A nanobody against antibiotic biosynthesis monooxygenase

The surface this nanobody covered was a patch where strands and helices lay side by side, with nonpolar and charged side chains among them. It belonged to our target, an antibiotic biosynthesis monooxygenase from Pseudomonadota.

Here is the target: MEIRQLLALGTTMLAMASAPAFAQDSREPYVRVAEIEIDPGQLESYKAAVNEQIEAAVRLEPGVLALYAVADKENPARILVFEMYADVEAYRAHLETDHFKKYKFTTQDMVKSLKLRDAVPIRLGAKPR

And here is the starting binder: QVQLVESGGGLVQAGGSLRLSCAASGFIGNVIRSGWYRQAPGKQRELVAAIDFSGSAKYGDSVKGRFTISRGNAKNTVYLQMNSLSVEDTAVYYCARATEYRRGVVTAEMYKYWGQGTQVTVSS

Folding the sequences together gives this model.
Amino acid sequence: MEIRQLLALGTTMLAMASAPAFAQDSREPYVRVAEIEIDPGQLESYKAAVNEQIEAAVRLEPGVLALYAVADKENPARILVFEMYADVEAYRAHLETDHFKKYKFTTQDMVKSLKLRDAVPIRLGAKPR
Amino acid sequence: QVQLVESGGGLVQAGGSLRLSCAASGFIGNVIRSGWYRQAPGKQRELVAAIDFSGSAKYGDSVKGRFTISRGNAKNTVYLQMNSLSVEDTAVYYCARATEYRRGVVTAEMYKYWGQGTQVTVSS
Repeated sequence: MEIRQLLALGTTMLAMASAPAFAQDSREPYVRVAEIEIDPGQLESYKAAVNEQIEAAVRLEPGVLALYAVADKENPARILVFEMYADVEAYRAHLETDHFKKYKFTTQDMVKSLKLRDAVPIRLGAKPR
Repeated sequence: QVQLVESGGGLVQAGGSLRLSCAASGFIGNVIRSGWYRQAPGKQRELVAAIDFSGSAKYGDSVKGRFTISRGNAKNTVYLQMNSLSVEDTAVYYCARATEYRRGVVTAEMYKYWGQGTQVTVSS
């Protein structure tokens, strides 16, 4: 039997025409990295405050595209935060929110050091949620 | 490229006052600490005043009680009010902005952005 069977398991779904969260829109994202050292005795209070701030920011601010906070496994008081905003104006708006101001007020005496770096994206990838 | 621009310098009589201003030519990210430094001819650059994100200010010993650092409403402008000026205050004044903070440290290497400087000359 010489019937050619085209078993095309072609599920070439280019549904990614709709992967906009990390895709280029009409504006350049504003990206920052924060390196934070916390007093070890205040680490649990800091984690509660930053968790509350990030949850509120992502939920309430369309211009906050990503806020990822991680602690160094061997030195948990050393925190790194990756921040991505739709643009500089979105970042400025973030600074004026009640949840950010509460976070800064709550944590100001917990922070031993803070280093902020502006960053230029090479590639920003994440799976949809 | 964003630059800091000082203004308000000039010639003033001893006992007089000046107010220096420092503005950015464009957006600078979150300002953690702002400072004023000065350098007289033949001397090392020295701290005049610094203000951190909480509003806490520190001053050089020779200017305490005479100089005041403050921020404008938008927090992108920083001021130095200089009162009771003397000839020893003659210097080039530089503003600076830090995106790095370490508790208790105000050293110049913490500052990423610097202005070109403005001359202050106090005559007797």

Residues are numbered sequentially along each chain, without an antibody scheme. Every structure and every effect on binding came from a model's predictions, and none was measured.

At the start, the binder's CDR3 loop ran along a target strand, making backbone hydrogen bonds to K112, L114 and L116. CDR1 reached from that strand to the helix carrying target Y91, and CDR2 rested against target K104. This design was our first lead.

Round one combined S54H in CDR2 with R103M in CDR3, and left the nanobody a weaker predicted binder. Binder S54 had only grazed target Q108, but R103 had formed a salt bridge with target D39 and hydrogen bonds to the backbone of D109, V111 and K112. The variant could not be placed reliably. Losing arginine was the likelier cause, though the mutations were not separated.

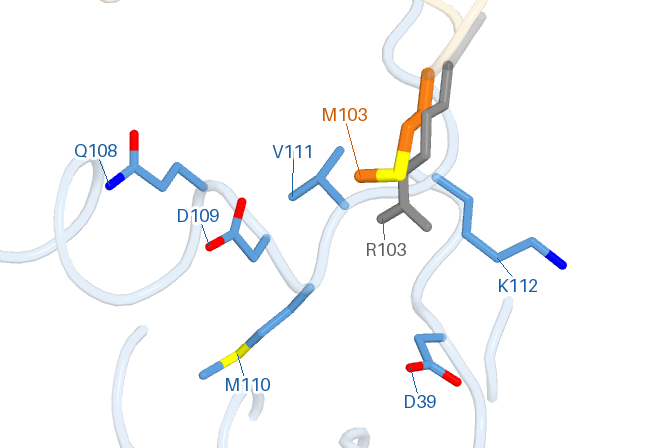
R103M, with the old side chain in gray, the new in orange, and target residues including D39, D109 and K112 in blue. Each close-up shows one of several predicted models, with close polar atoms joined by dashes; the description keeps to bonds found in a majority of the models.

In round two, E100D was predicted to reduce affinity compared with the current lead. Binder E100, in CDR3, had lain against target K115. Aspartate kept the charge but was one carbon shorter, so reach may have mattered, although there was no dependable pose to check.

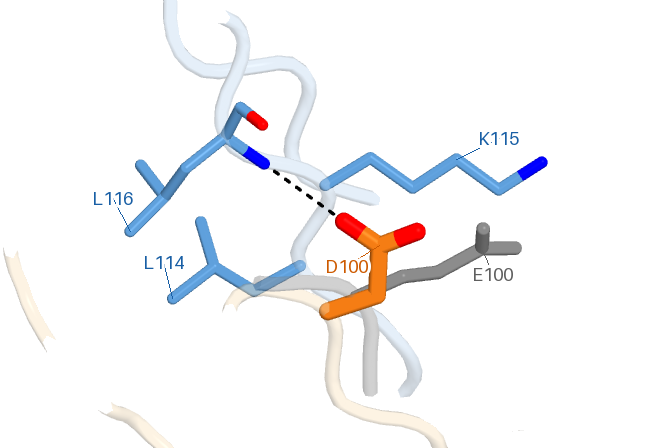
E100D beside target L114, K115 and L116.

In round three, the F27W variant performed on par with the current lead in the model. Binder F27, in CDR1, had nestled among target Y30, V88, Y91 and R92. Tryptophan kept the first two and hydrogen-bonded to target D118, apparently an even trade. Phenylalanine stayed.

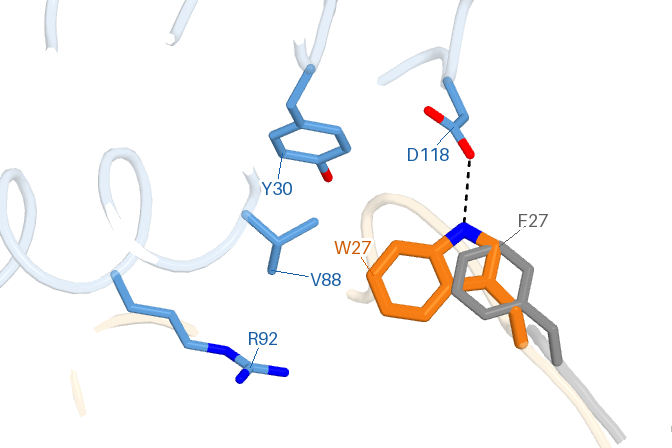
F27W with target Y30, V88, R92 and D118, the old binder overlaid on the new pose.

The predicted affinity conferred by R103F, in round four, trailed that of the current lead by a wide margin. No trustworthy pose emerged. This time binder R103 had changed alone, and a phenyl ring could supply neither its charge for target D39 nor its side-chain hydrogen bond donors, which probably explained the loss.

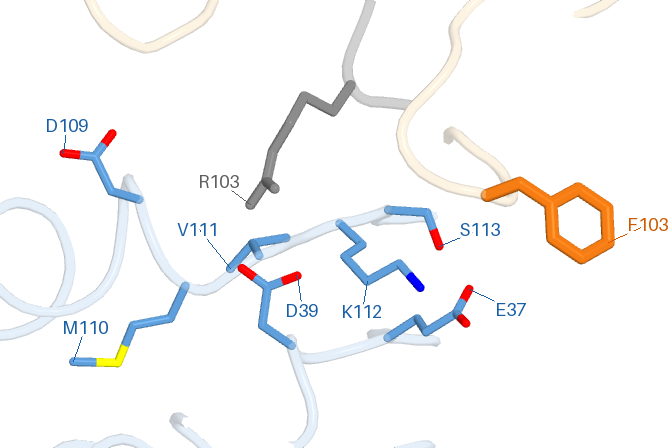
R103F laid onto the earlier pose, near target D39, D109, V111 and K112.

Round five, I32L, seemed to help predicted binding, and it became the current lead. Both side chains at this CDR1 position touched target L114 and L116. The pose shifted, however, bringing binder F53 against target V111 and binder S54 against Q108. Leucine branches farther from the backbone, which may have let the loops settle differently.

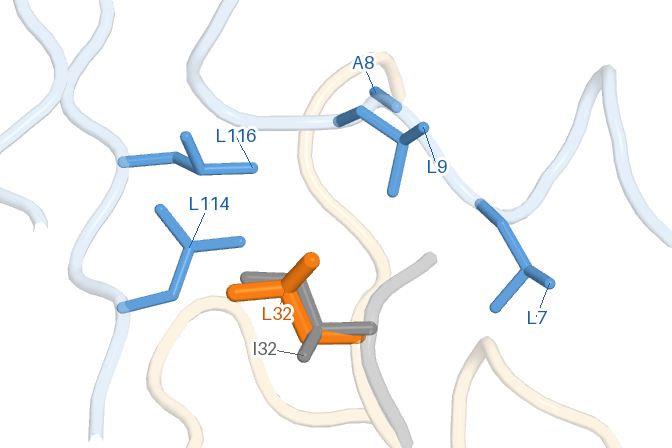
I32L near target L114 and L116, the old binder overlaid on the new pose.

When D52G went into the binder in round six, predicted affinity fell. Neither residue at this CDR2 position made a lasting contact with the target, but the pose moved and binder F53 came away from target V111. Perhaps the flexible glycine left its neighbour less well supported.

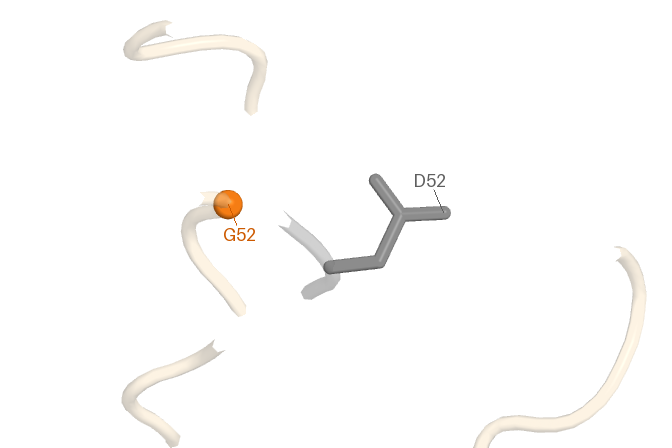
D52G, with no target residue close enough to draw.

In round seven, T99L left the nanobody a stronger predicted binder, and it was carried forward. This CDR3 position kept its backbone hydrogen bond to target L116. As the pose shifted, binder F27 and N30 both reached target L95, while F27 left target Y30 and binder Y101 stopped packing against L114. The benefit may therefore have come indirectly, through how CDR1 met the helix.

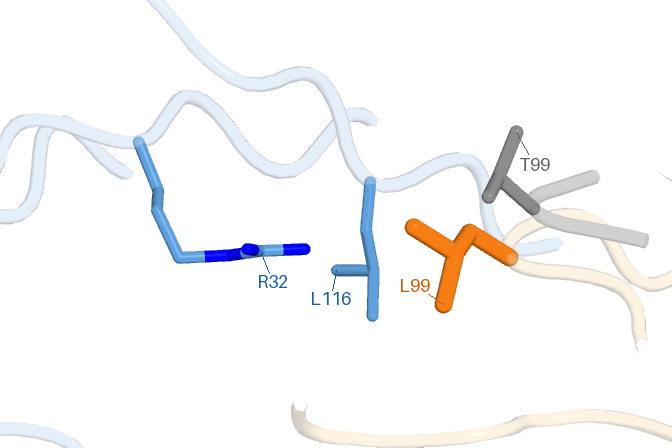
T99L beside target R32 and L116.

Round eight paired Y101K with R103S, and was predicted to reduce affinity sharply compared with the current lead. Binder Y101 had rested on target V111 and S113, with its backbone bonded to L114. The variant had no reliable pose. Removing both the ring and the arginine plausibly undermined CDR3, but the tyrosine's share was unknown.

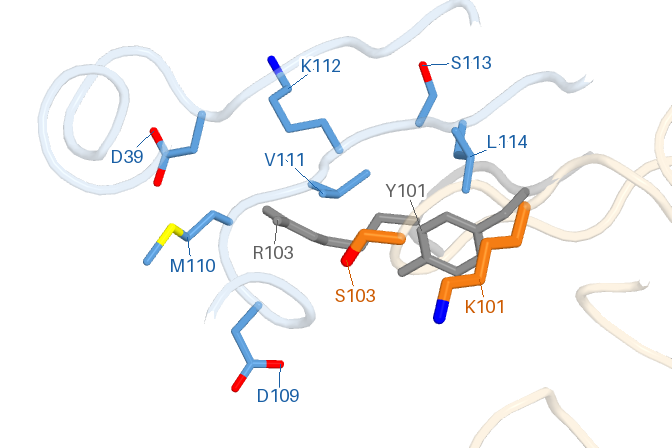
Y101K and R103S with target D39 and the stretch from D109 to L114.

In round nine, the variant carrying N30D and S54R performed better in the model than the current lead, and replaced it. Binder D30, in CDR1, stayed against target L116 and formed a salt bridge with K104. Binder R54 kept the contact with target Q108 and added a salt bridge to D109. Each new charge met an opposite one, but neither mutation could be credited alone.

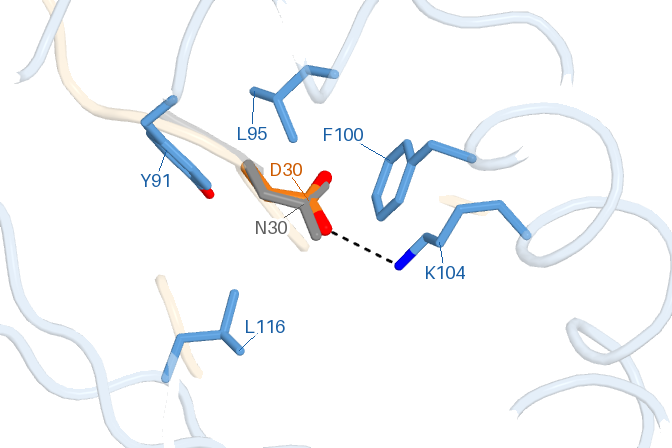
N30D among target Y91, L95, F100, K104 and L116.

The computed affinity with A57K, in round ten, about equalled that of the current lead. Neither side chain at this CDR2 position engaged the target steadily, so the added charge had no evident partner. Alanine stayed.

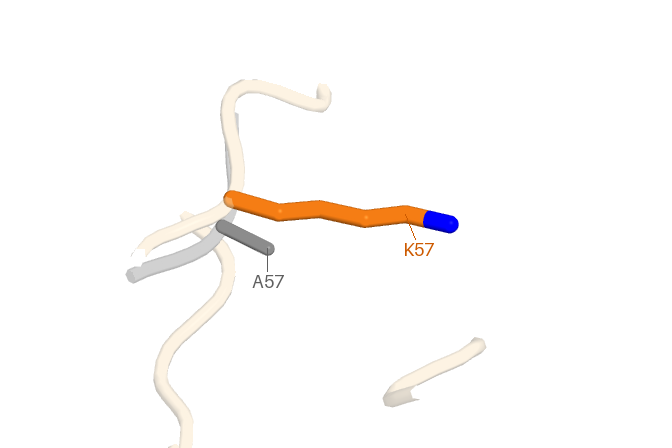
A57K, with no target residue within drawing range.

Round eleven, Y111F, appeared to help predicted binding, and it joined the current lead. The mutation removed a hydroxyl from the binder's CDR3. Neither ring held a steady contact with the target, so the contacts did not explain the gain.

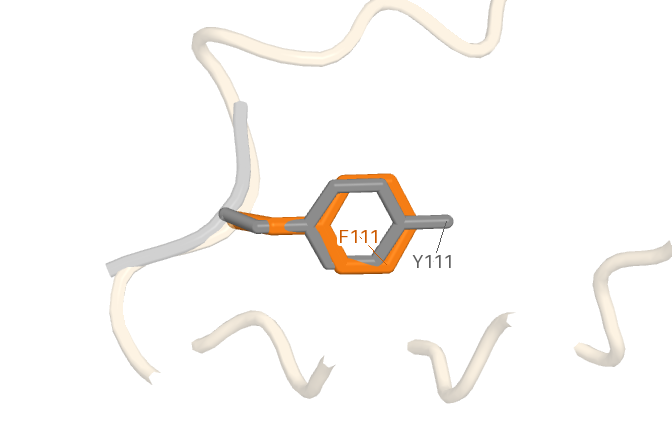
Y111F, with no target residue near enough to show.

When R54N and R103I went in together in round twelve, predicted affinity fell. Binder N54 still touched target Q108, and binder I103 kept its packing and backbone bond with K112. But the salt bridges to target D109 and D39 were gone, as were the hydrogen bonds to the backbone of D109 and V111. A new bridge from binder R102 to target E37 apparently could not compensate.

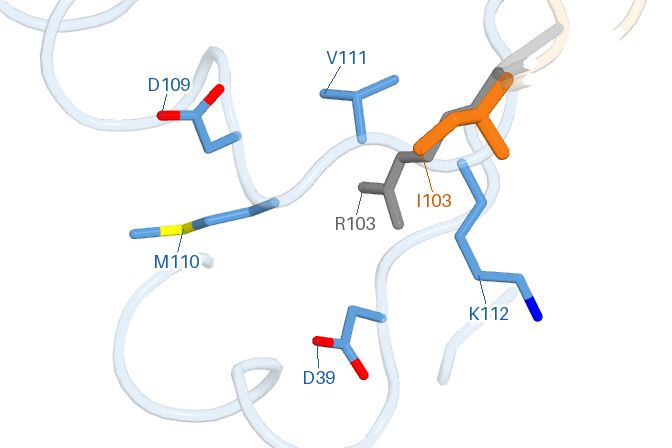
R103I beside target D39, D109, V111 and K112.

In round thirteen, D30I left the nanobody an about equally good predicted binder, and was not kept. Isoleucine gave up target K104 and L116, kept L95, reached F100, and made backbone hydrogen bonds to R32 and Y91. With contacts also rearranging at binder F27, F53 and L99, the gains seemed to offset the lost salt bridge.

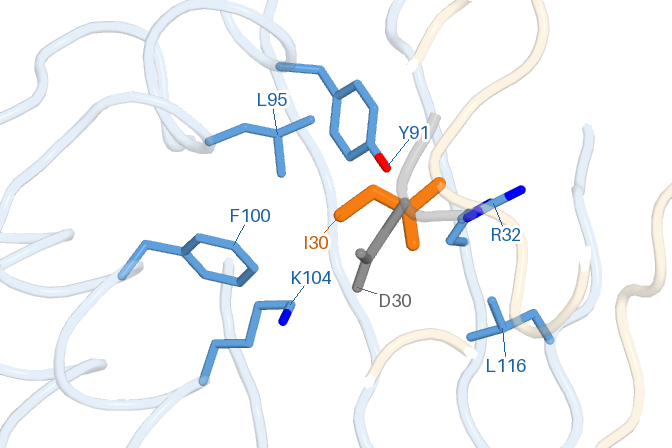
D30I among target R32, Y91, L95, F100 and K104.

In round fourteen, D30G was predicted to preserve the affinity of the current lead, which stayed in place. Glycine lost the aspartate's packing and salt bridge, but its backbone bonded to target Y91, and that of binder G29 to target R32. This suggested that the bridge to K104 was replaceable.

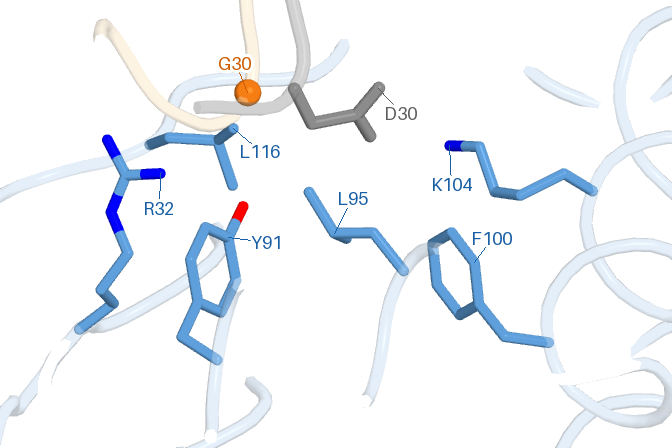
D30G among target R32, Y91, L95 and K104.

In round fifteen, the F27R variant performed worse in the model than the current lead. Arginine found a salt bridge with target E96 but abandoned the ring's contacts with V88, Y91, R92 and L95, and binder D30 also lost target L95. An ion pair was probably poor compensation for that packing.

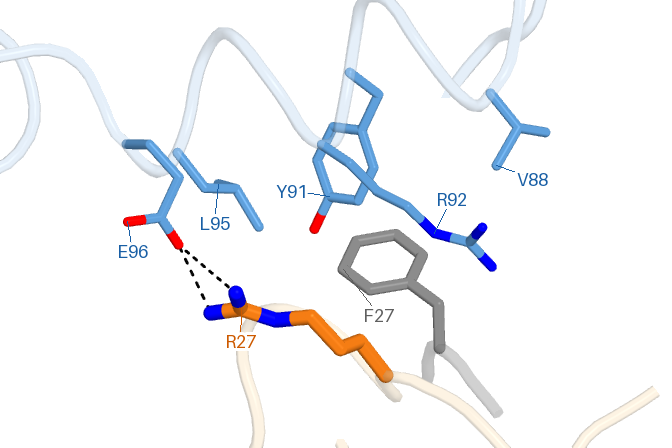
F27R with target V88, Y91, R92, L95 and E96.

The predicted affinity with L32F, in round sixteen, trailed that of the current lead. Phenylalanine still touched target L114 and L116, while binder D30 lost L116 and gained a backbone hydrogen bond to target Y91. The bigger ring may have crowded the loop.

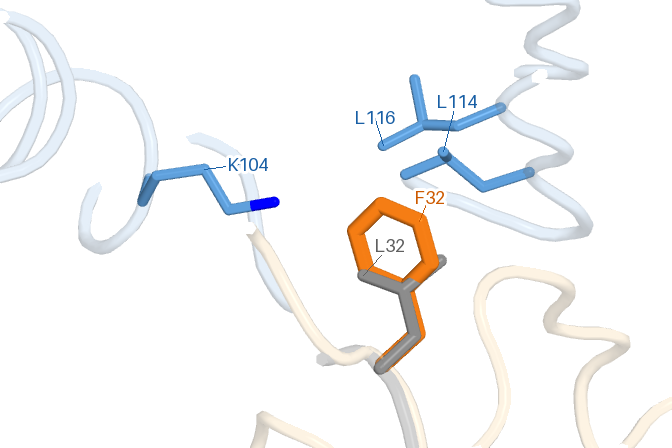
L32F beside target K104, L114 and L116.

So the best design was the lead from round eleven, carrying N30D, I32L, S54R, T99L and Y111F. It was predicted to bind far better than the start, with a confidently modelled interface.

Here is its sequence: QVQLVESGGGLVQAGGSLRLSCAASGFIGDVLRSGWYRQAPGKQRELVAAIDFRGSAKYGDSVKGRFTISRGNAKNTVYLQMNSLSVEDTAVYYCARALEYRRGVVTAEMFKYWGQGTQVTVSS

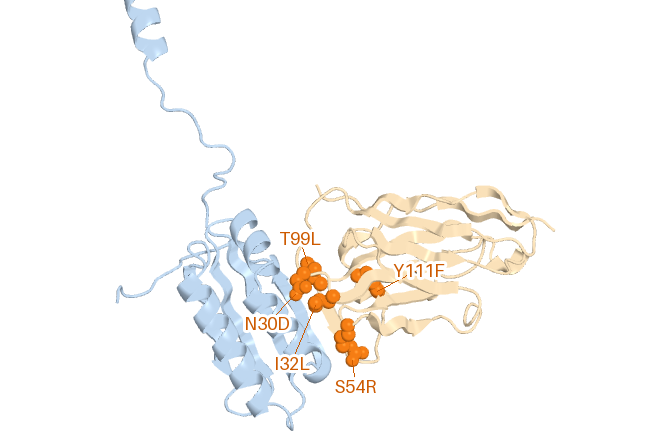
The whole final complex, with the target in pale blue, the binder in pale orange, and side chains that differ from the start as orange spheres.

What did this target want from a binder? The predictions favored a CDR3 backbone paired with the target strand from K112 to L116, with arginine at binder position 103 reaching target D39 and glutamate at 100 against target K115. In CDR1, they favored an aromatic ring at 27 against the target helix, and leucine at 32 over isoleucine or phenylalanine. They also preferred leucine at binder position 99 and phenylalanine at 111, for less evident reasons. Binder D30 and R54 helped as a pair, though position 30 accepted isoleucine or glycine about as well.

The predictions argued against shortening binder E100, putting arginine at 27, enlarging 32 or placing glycine at 52. Above all, they favored keeping R103, since every variant without it fared worse.